The target is an archaeal B3/B4 tRNA-binding domain-containing protein, possibly just one domain of it.

Target sequence: MQFVIDNSILAKFPEVKIGVLVAKNIDNSGSDAKLTSELRSVEEDVRSKLDVQTLVDNSKISDWRKAYSAFGSKPKTYKNSVEALIRRVLKGDELPDINKIVNIYNLISLKHILPAGGDDIDKVDGDVTLTIAKGGENFTLLGSLQEEVADEGEVIYQDNKEVLCRRWNWRECDKTKMTVETKNVCIVLEALESTTKEELSVALEELKEKVETFCKGETETFFLDKEKNKINF

The site spanned a helix carrying L85 and R88, the loop from D93 to I98, a helix carrying V102 and N106, and the stretch from L141 to D151. Y78 and the arginine-rich segment from R166 to E172 completed it.

The binder was a nanobody, numbered here sequentially, and it began as: QLQLVESGGGLVQAGGSLRLSCTASGSTDNMGWFRQGPGKEREFVASILSDDGRTYYVDSVKGRFTISRDNAKNTLYLQMNSLKSEDTAVYYCAAAVRYPGYATIHWGKGTRVTVSS

A model of the two together, with the target as the first chain:
Amino acid sequence: MQFVIDNSILAKFPEVKIGVLVAKNIDNSGSDAKLTSELRSVEEDVRSKLDVQTLVDNSKISDWRKAYSAFGSKPKTYKNSVEALIRRVLKGDELPDINKIVNIYNLISLKHILPAGGDDIDKVDGDVTLTIAKGGENFTLLGSLQEEVADEGEVIYQDNKEVLCRRWNWRECDKTKMTVETKNVCIVLEALESTTKEELSVALEELKEKVETFCKGETETFFLDKEKNKINF
Amino acid sequence: QLQLVESGGGLVQAGGSLRLSCTASGSTDNMGWFRQGPGKEREFVASILSDDGRTYYVDSVKGRFTISRDNAKNTLYLQMNSLKSEDTAVYYCAAAVRYPGYATIHWGKGTRVTVSS
Repeated sequence: MQFVIDNSILAKFPEVKIGVLVAKNIDNSGSDAKLTSELRSVEEDVRSKLDVQTLVDNSKISDWRKAYSAFGSKPKTYKNSVEALIRRVLKGDELPDINKIVNIYNLISLKHILPAGGDDIDKVDGDVTLTIAKGGENFTLLGSLQEEVADEGEVIYQDNKEVLCRRWNWRECDKTKMTVETKNVCIVLEALESTTKEELSVALEELKEKVETFCKGETETFFLDKEKNKINF
Repeated sequence: QLQLVESGGGLVQAGGSLRLSCTASGSTDNMGWFRQGPGKEREFVASILSDDGRTYYVDSVKGRFTISRDNAKNTLYLQMNSLKSEDTAVYYCAAAVRYPGYATIHWGKGTRVTVSS
């Protein structure tokens, strides 16, 4: 399986950096009270350090809002994944106990202010490509009863058959969702100009350590940018 | 837990109109209406996306039903015009609550619509 950043993305967003964790033979069953406690602690830290009134001025959040505008998605209408997550926490929400992998990457997302997400790689058809949509590509939204299509010019993740995520990290598909039966995953952390490679590497290593602690399995990390735009795993 | 409360159902003659309402106890993402007729399975009627307001309808109601949403009141509406006896059903409000990597669908208890000939 390849993971590819298409050259069209690198031309438009030359500062993009993606940390990738591949984890195989994990145990994603059940829940873990220690993981839940860590998530609650990170949510408390977010509430103490960030303010909904000034959130858009945070350099990492501002990076994603500018990127969304650059590919034609108004940031007032379409929230990138980490901005959406932080806004829920600042409203007083606690993230639900979903499953261990999802809880882990949402914990990392909140802690480091980085979009995080991933796919059950047993459900991916061929390769994963980050690219610009031509318009009309099929997408089935997670938890949705009807199909959608990608709009021309939006940034998408797609496999060989359909869209896996619309508007970069805005909405994930149903096909590759993480479940308690999930064994093999690819998780990404996404960074733009305000996040250094060193910062991203720290977050990626913490993601790896939490997956190993709570889910076990065999893990491998990769780094993609304009100098290395594809990996095999 | 998110609660959804429907209202506006009742008895109406064919050709008549009704307006259904659904109030959510908290923030939601996409919302929609489903219905279950006598002896039938629950079927999709209409939905509206939270982000850009796009609407979707089952073919049998296009041009007759209009879905809309008042975000300030957390309220979803279904304006039903030119009602037919085939529209007789219990109408259920549905709402998605989404997080990265996860979504749940929440259901109301339903409101009954009866269309008499």

All structures and outcomes here were computed from models of the interface, and none was measured.

The first variant, Y102→D in the binder's CDR3, far outperformed the start in silico. The tyrosine had rested against target P96 and I98, and the aspartate kept I98. Nearby, binder Y99 gained a hydrogen bond to target D93, so removing the ring may have let the loop settle differently. The swap was carried forward.

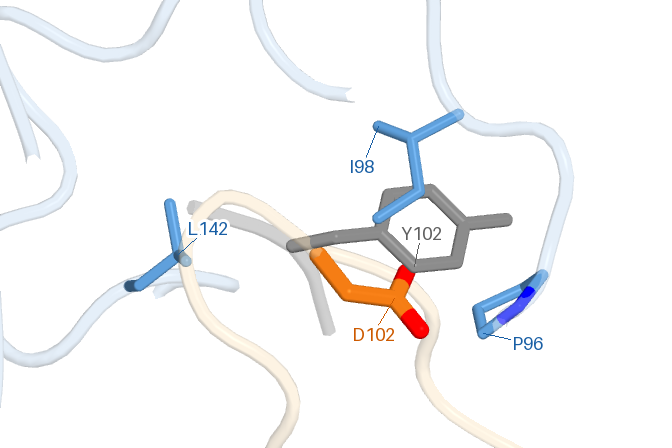
Y102→D beside target P96, I98 and L142, with the old side chain gray, the new one orange and target residues blue. In every panel, a dashed line is a polar contact in that particular model; a bond that most other predictions lack is treated as absent in the text.

L49→Y, in CDR2, was predicted to strengthen binding further. Leucine had only grazed target E148 and W170, whereas tyrosine lay against L141 and E148 and hydrogen-bonded to Q146 and E148. A long ring with a polar tip seemed to suit this partly greasy, partly polar patch, and it was kept.

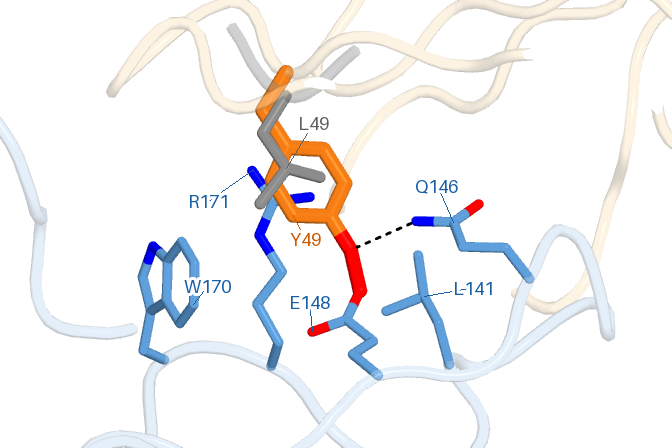
L49→Y with target L141, Q146, E148 and W170.

Y99→N in CDR3 left predicted binding about the same. The ring had touched target R88, L95 and P96; asparagine gave up L95 but hydrogen-bonded to R88, while binder D29 lost its salt bridge to that arginine. Gains and losses apparently balanced, and tyrosine stayed.

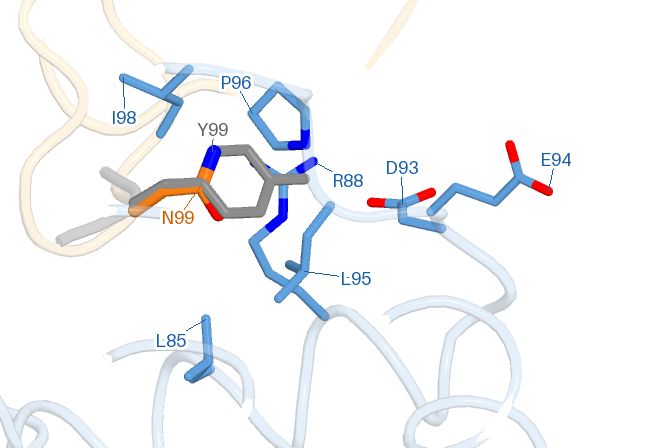
Y99→N with target R88, L95 and P96.

D51→Y in CDR2 underperformed the best design so far in silico. Aspartate had hydrogen-bonded to target W170 and formed a salt bridge with R171. Tyrosine instead leaned on target T77, Y78 and W170, probably a poor exchange for the charge pair.

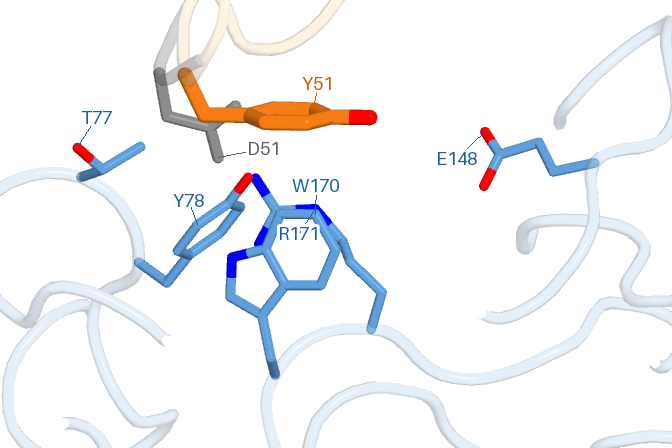
D51→Y with target T77, Y78, W170 and R171.

Y49→G + R98→I was predicted to weaken binding. Glycine surrendered the tyrosine's packing and hydrogen bonds. In CDR3, isoleucine retained the backbone hydrogen bond to target R88 and touched L141 and R171, removing a positive charge near the latter. The missing ring looked the likelier cause, though the swaps were not separated.

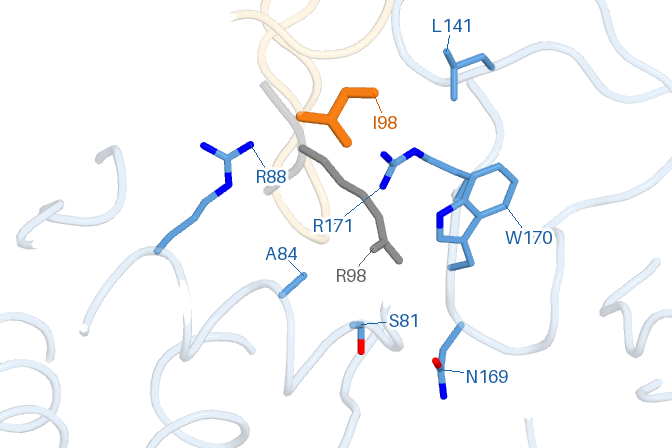
R98→I with target R88, L141 and R171.

With N30→E in CDR1, predicted binding weakened sharply. Asparagine had barely reached target L141, L145 and Q146; glutamate contacted L145, and binder Y49 lost its packing against target E148. An unpaired charge beside a leucine may have been costly, but the contacts hardly explained so large a drop.

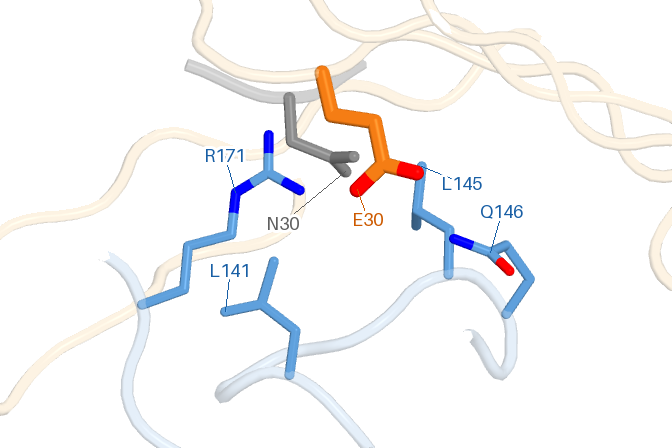
N30→E with target L141, L145 and Q146.

G101→A in CDR3 underperformed in silico. Alanine touched target V102 but lost glycine's backbone hydrogen bond to E172, and binder D29, Y49 and Y99 also shed contacts. Even a methyl group seemed enough to displace the loop.

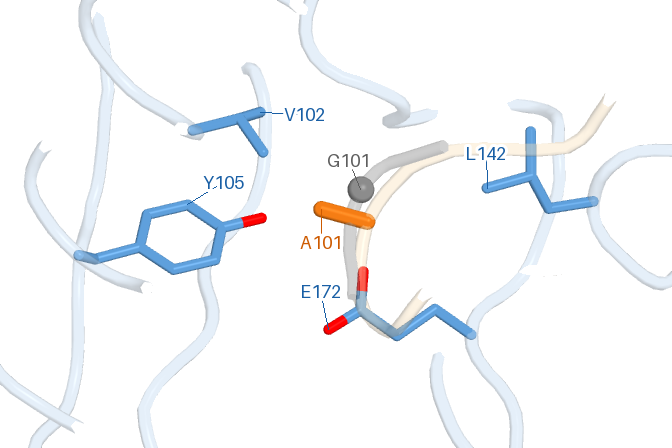
G101→A with target V102, Y105 and E172.

N30→Q + P100→K outperformed the best design so far in silico. Glutamine reached target L145 and hydrogen-bonded to Q146, both of which asparagine had only brushed. In CDR3, lysine preserved proline's contact and backbone hydrogen bond with target N106 while extending to S81, Y105 and the acidic E172. Either longer side chain could have produced the gain, and both were carried forward alongside Y49 and D102.

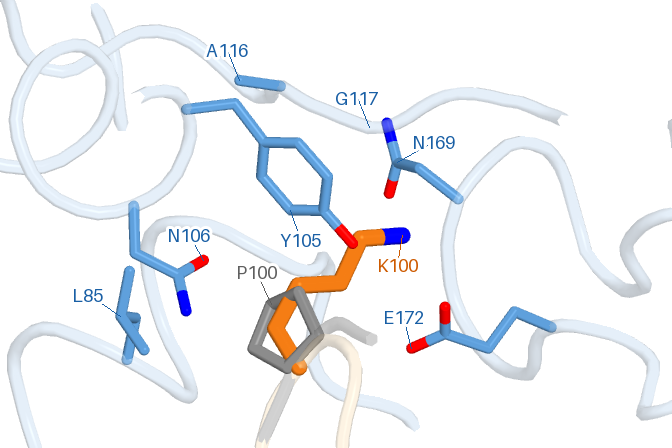
P100→K with target Y105, N106 and E172.

K100→L was predicted to weaken binding. Leucine touched target L85 but abandoned S81, Y105, N106 and E172, backbone hydrogen bond included. This largely polar patch appeared to prefer a long, amine-tipped chain to a branched hydrocarbon.

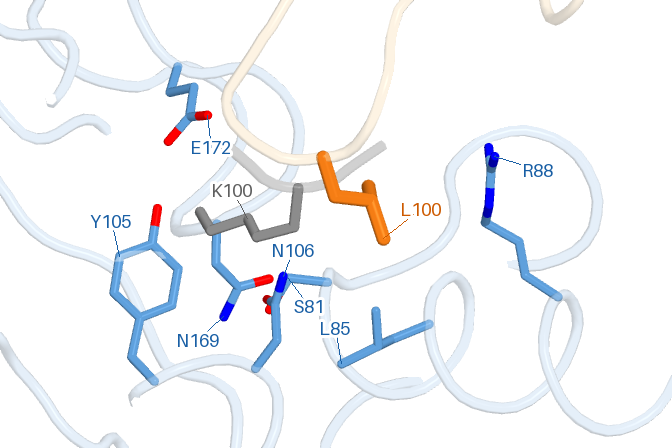
K100→L with target S81, L85, N106 and E172.

Next, Y49→R underperformed in silico. Arginine formed a salt bridge with target E148, but gave up the ring's packing on L141 and R171 and its hydrogen bond to Q146. It also brought positive charge near target R166 and R167, which probably offset the new pairing.

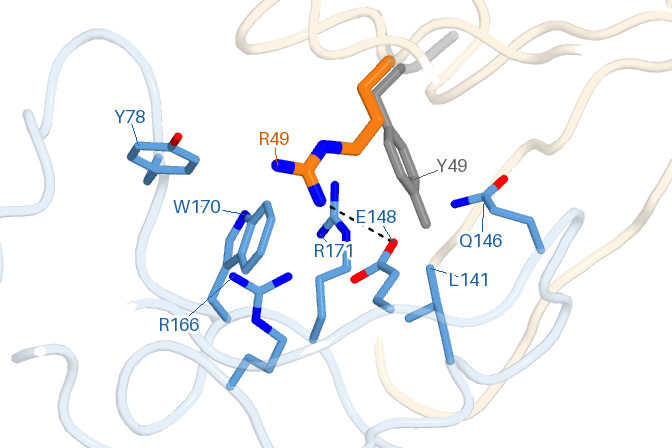
Y49→R with target L141, Q146, E148 and R166.

Y49→N + D52→I, both in CDR2, was predicted to weaken binding greatly. Unlike tyrosine, the short asparagine found no stable contact. Isoleucine lay against target T77, Y78 and W170 but could not make aspartate's hydrogen bond to Y78. Either loss could have been responsible.

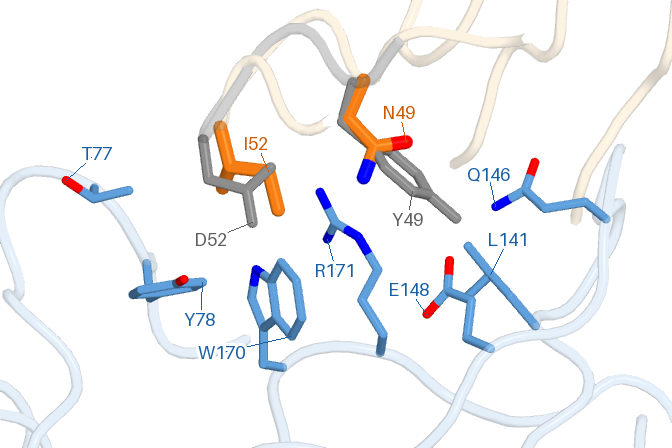
Y49→N + D52→I with target Y78, Q146, E148 and W170.

Y99→P underperformed by a wide margin in silico. Proline still touched target R88 and P96, but lost L95 and the hydrogen bond to D93. Target R88 also lost its salt bridge with binder D29 and its backbone hydrogen bond with binder R98. Since asparagine had been tolerated here, proline's constrained backbone was a likelier cause than the absent ring.

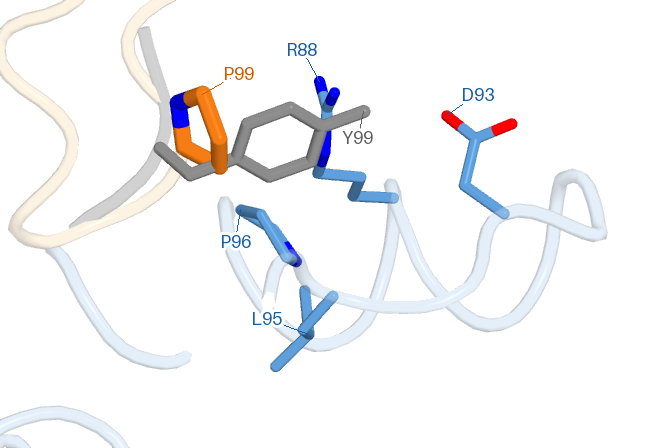
Y99→P with target R88, D93, L95 and P96.

D51→R weakened predicted binding severely. The salt bridge to target R171 disappeared, and arginine merely skimmed T77, plausibly repelled by the aspartate's former partner. Together with the earlier tyrosine swap, this argued for an acid here.

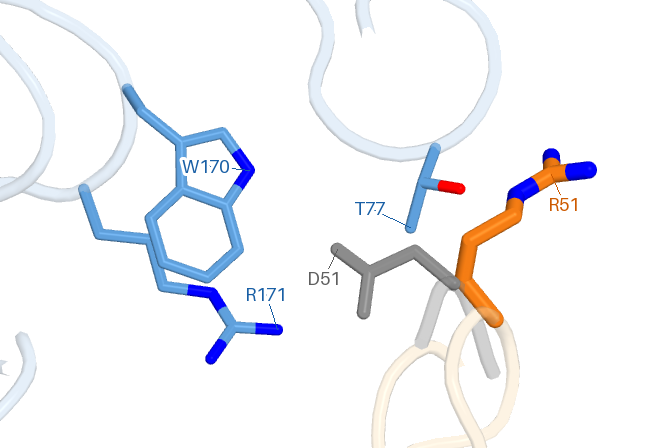
D51→R with target T77, W170 and R171.

Q30→E + K100→A far underperformed the best design so far in silico. The binder could not be placed reliably, so the fate of its contacts around target Q146 and N106 was unknown. Glutamate at binder position 30 had already fared badly, but the lysine's removal may also have mattered.

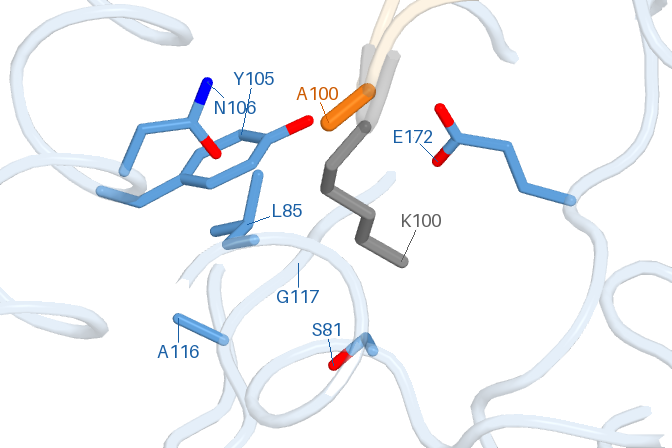
K100→A with target S81, Y105, N106 and E172.

A103→L in CDR3 was predicted to weaken binding substantially. Leucine kept alanine's contact with target L142 and added G143, but binder R98 lost its hydrogen bond to the G143 backbone, and binder F44 came away from target L145. The extra bulk may have pushed against this target loop.

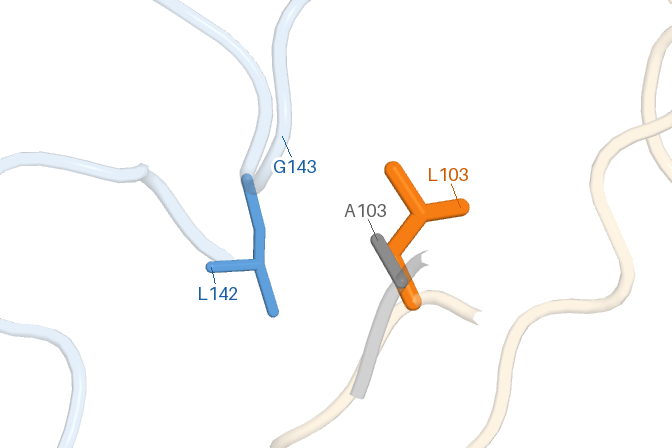
A103→L with target L142 and G143.

Y99→R + D102→N underperformed in silico. Arginine lost tyrosine's contacts with target D93 and L95 and put a positive charge beside R88. Asparagine held target I98 but not P96, which the aspartate had touched by this stage. Repulsion was plausible, although neither swap was tested alone.

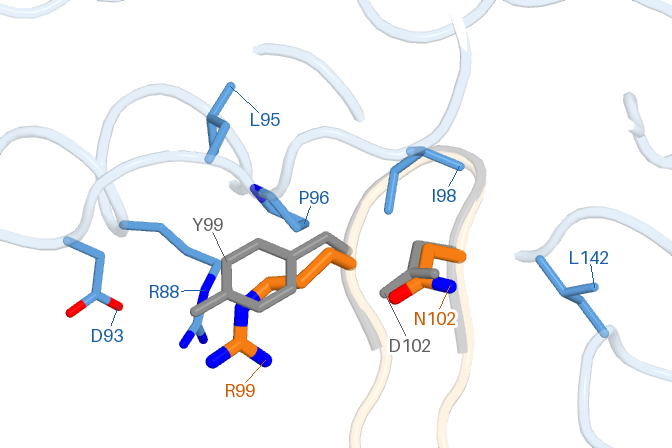
Y99→R + D102→N with target R88, D93, P96 and I98.

R54→Y in CDR2 was predicted to weaken binding greatly. Arginine had formed a salt bridge with target D151, whereas tyrosine made no lasting contact. That bridge seemed well worth the proximity of the target's like-charged R166 and R167.

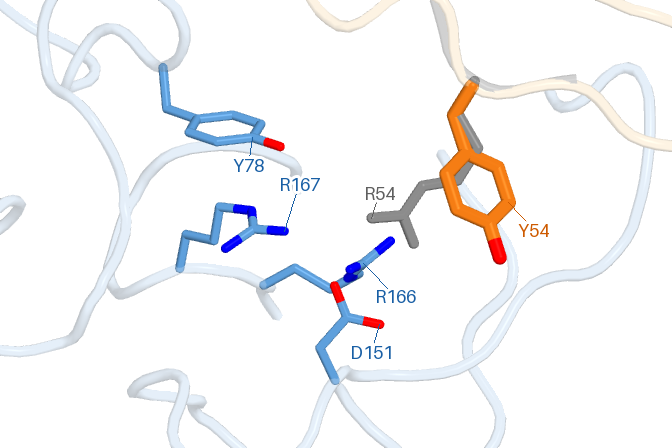
R54→Y with target D151, R166 and R167.

The best design overall carried N30→Q + L49→Y + P100→K + Y102→D. It far outperformed the start in silico, and its interface was predicted with confidence.

Final sequence: QLQLVESGGGLVQAGGSLRLSCTASGSTDQMGWFRQGPGKEREFVASIYSDDGRTYYVDSVKGRFTISRDNAKNTLYLQMNSLKSEDTAVYYCAAAVRYKGDATIHWGKGTRVTVSS

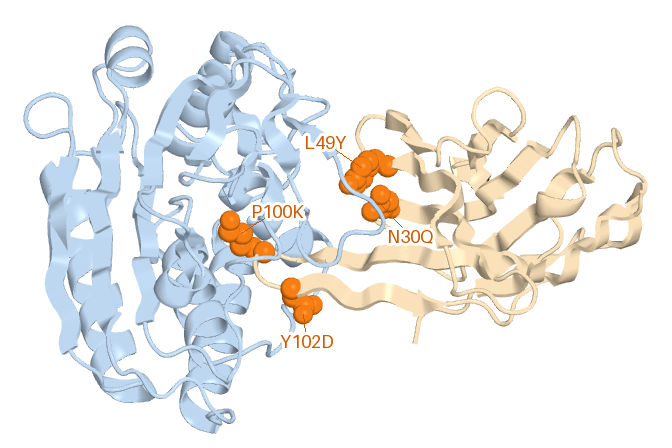
The final complex, with the target pale blue, the binder pale orange and the side chains that differ from the start as orange spheres.

In the binder's CDR2, the predictions favored charges matched to their partners: an acid at 51 for target R171 and arginine at 54 for target D151. At 49 they favored tyrosine, which both covered target L141 and hydrogen-bonded to Q146 and E148. Binder D52 supplied a hydrogen bond to target Y78, though its value was never isolated.

In CDR3, they favored glycine at 101, a small side chain at 103 and aspartate over tyrosine at 102, while 99 accepted tyrosine or asparagine. Lysine at 100, reaching toward target E172, was favored jointly with a neutral glutamine at CDR1 position 30, beside target L145 and Q146. The predictions argued against glutamate at binder position 30, arginine at 49 or 51, proline at 99, leucine at 100, added bulk at 101 or 103, and trading either CDR2 salt bridge for an aromatic ring.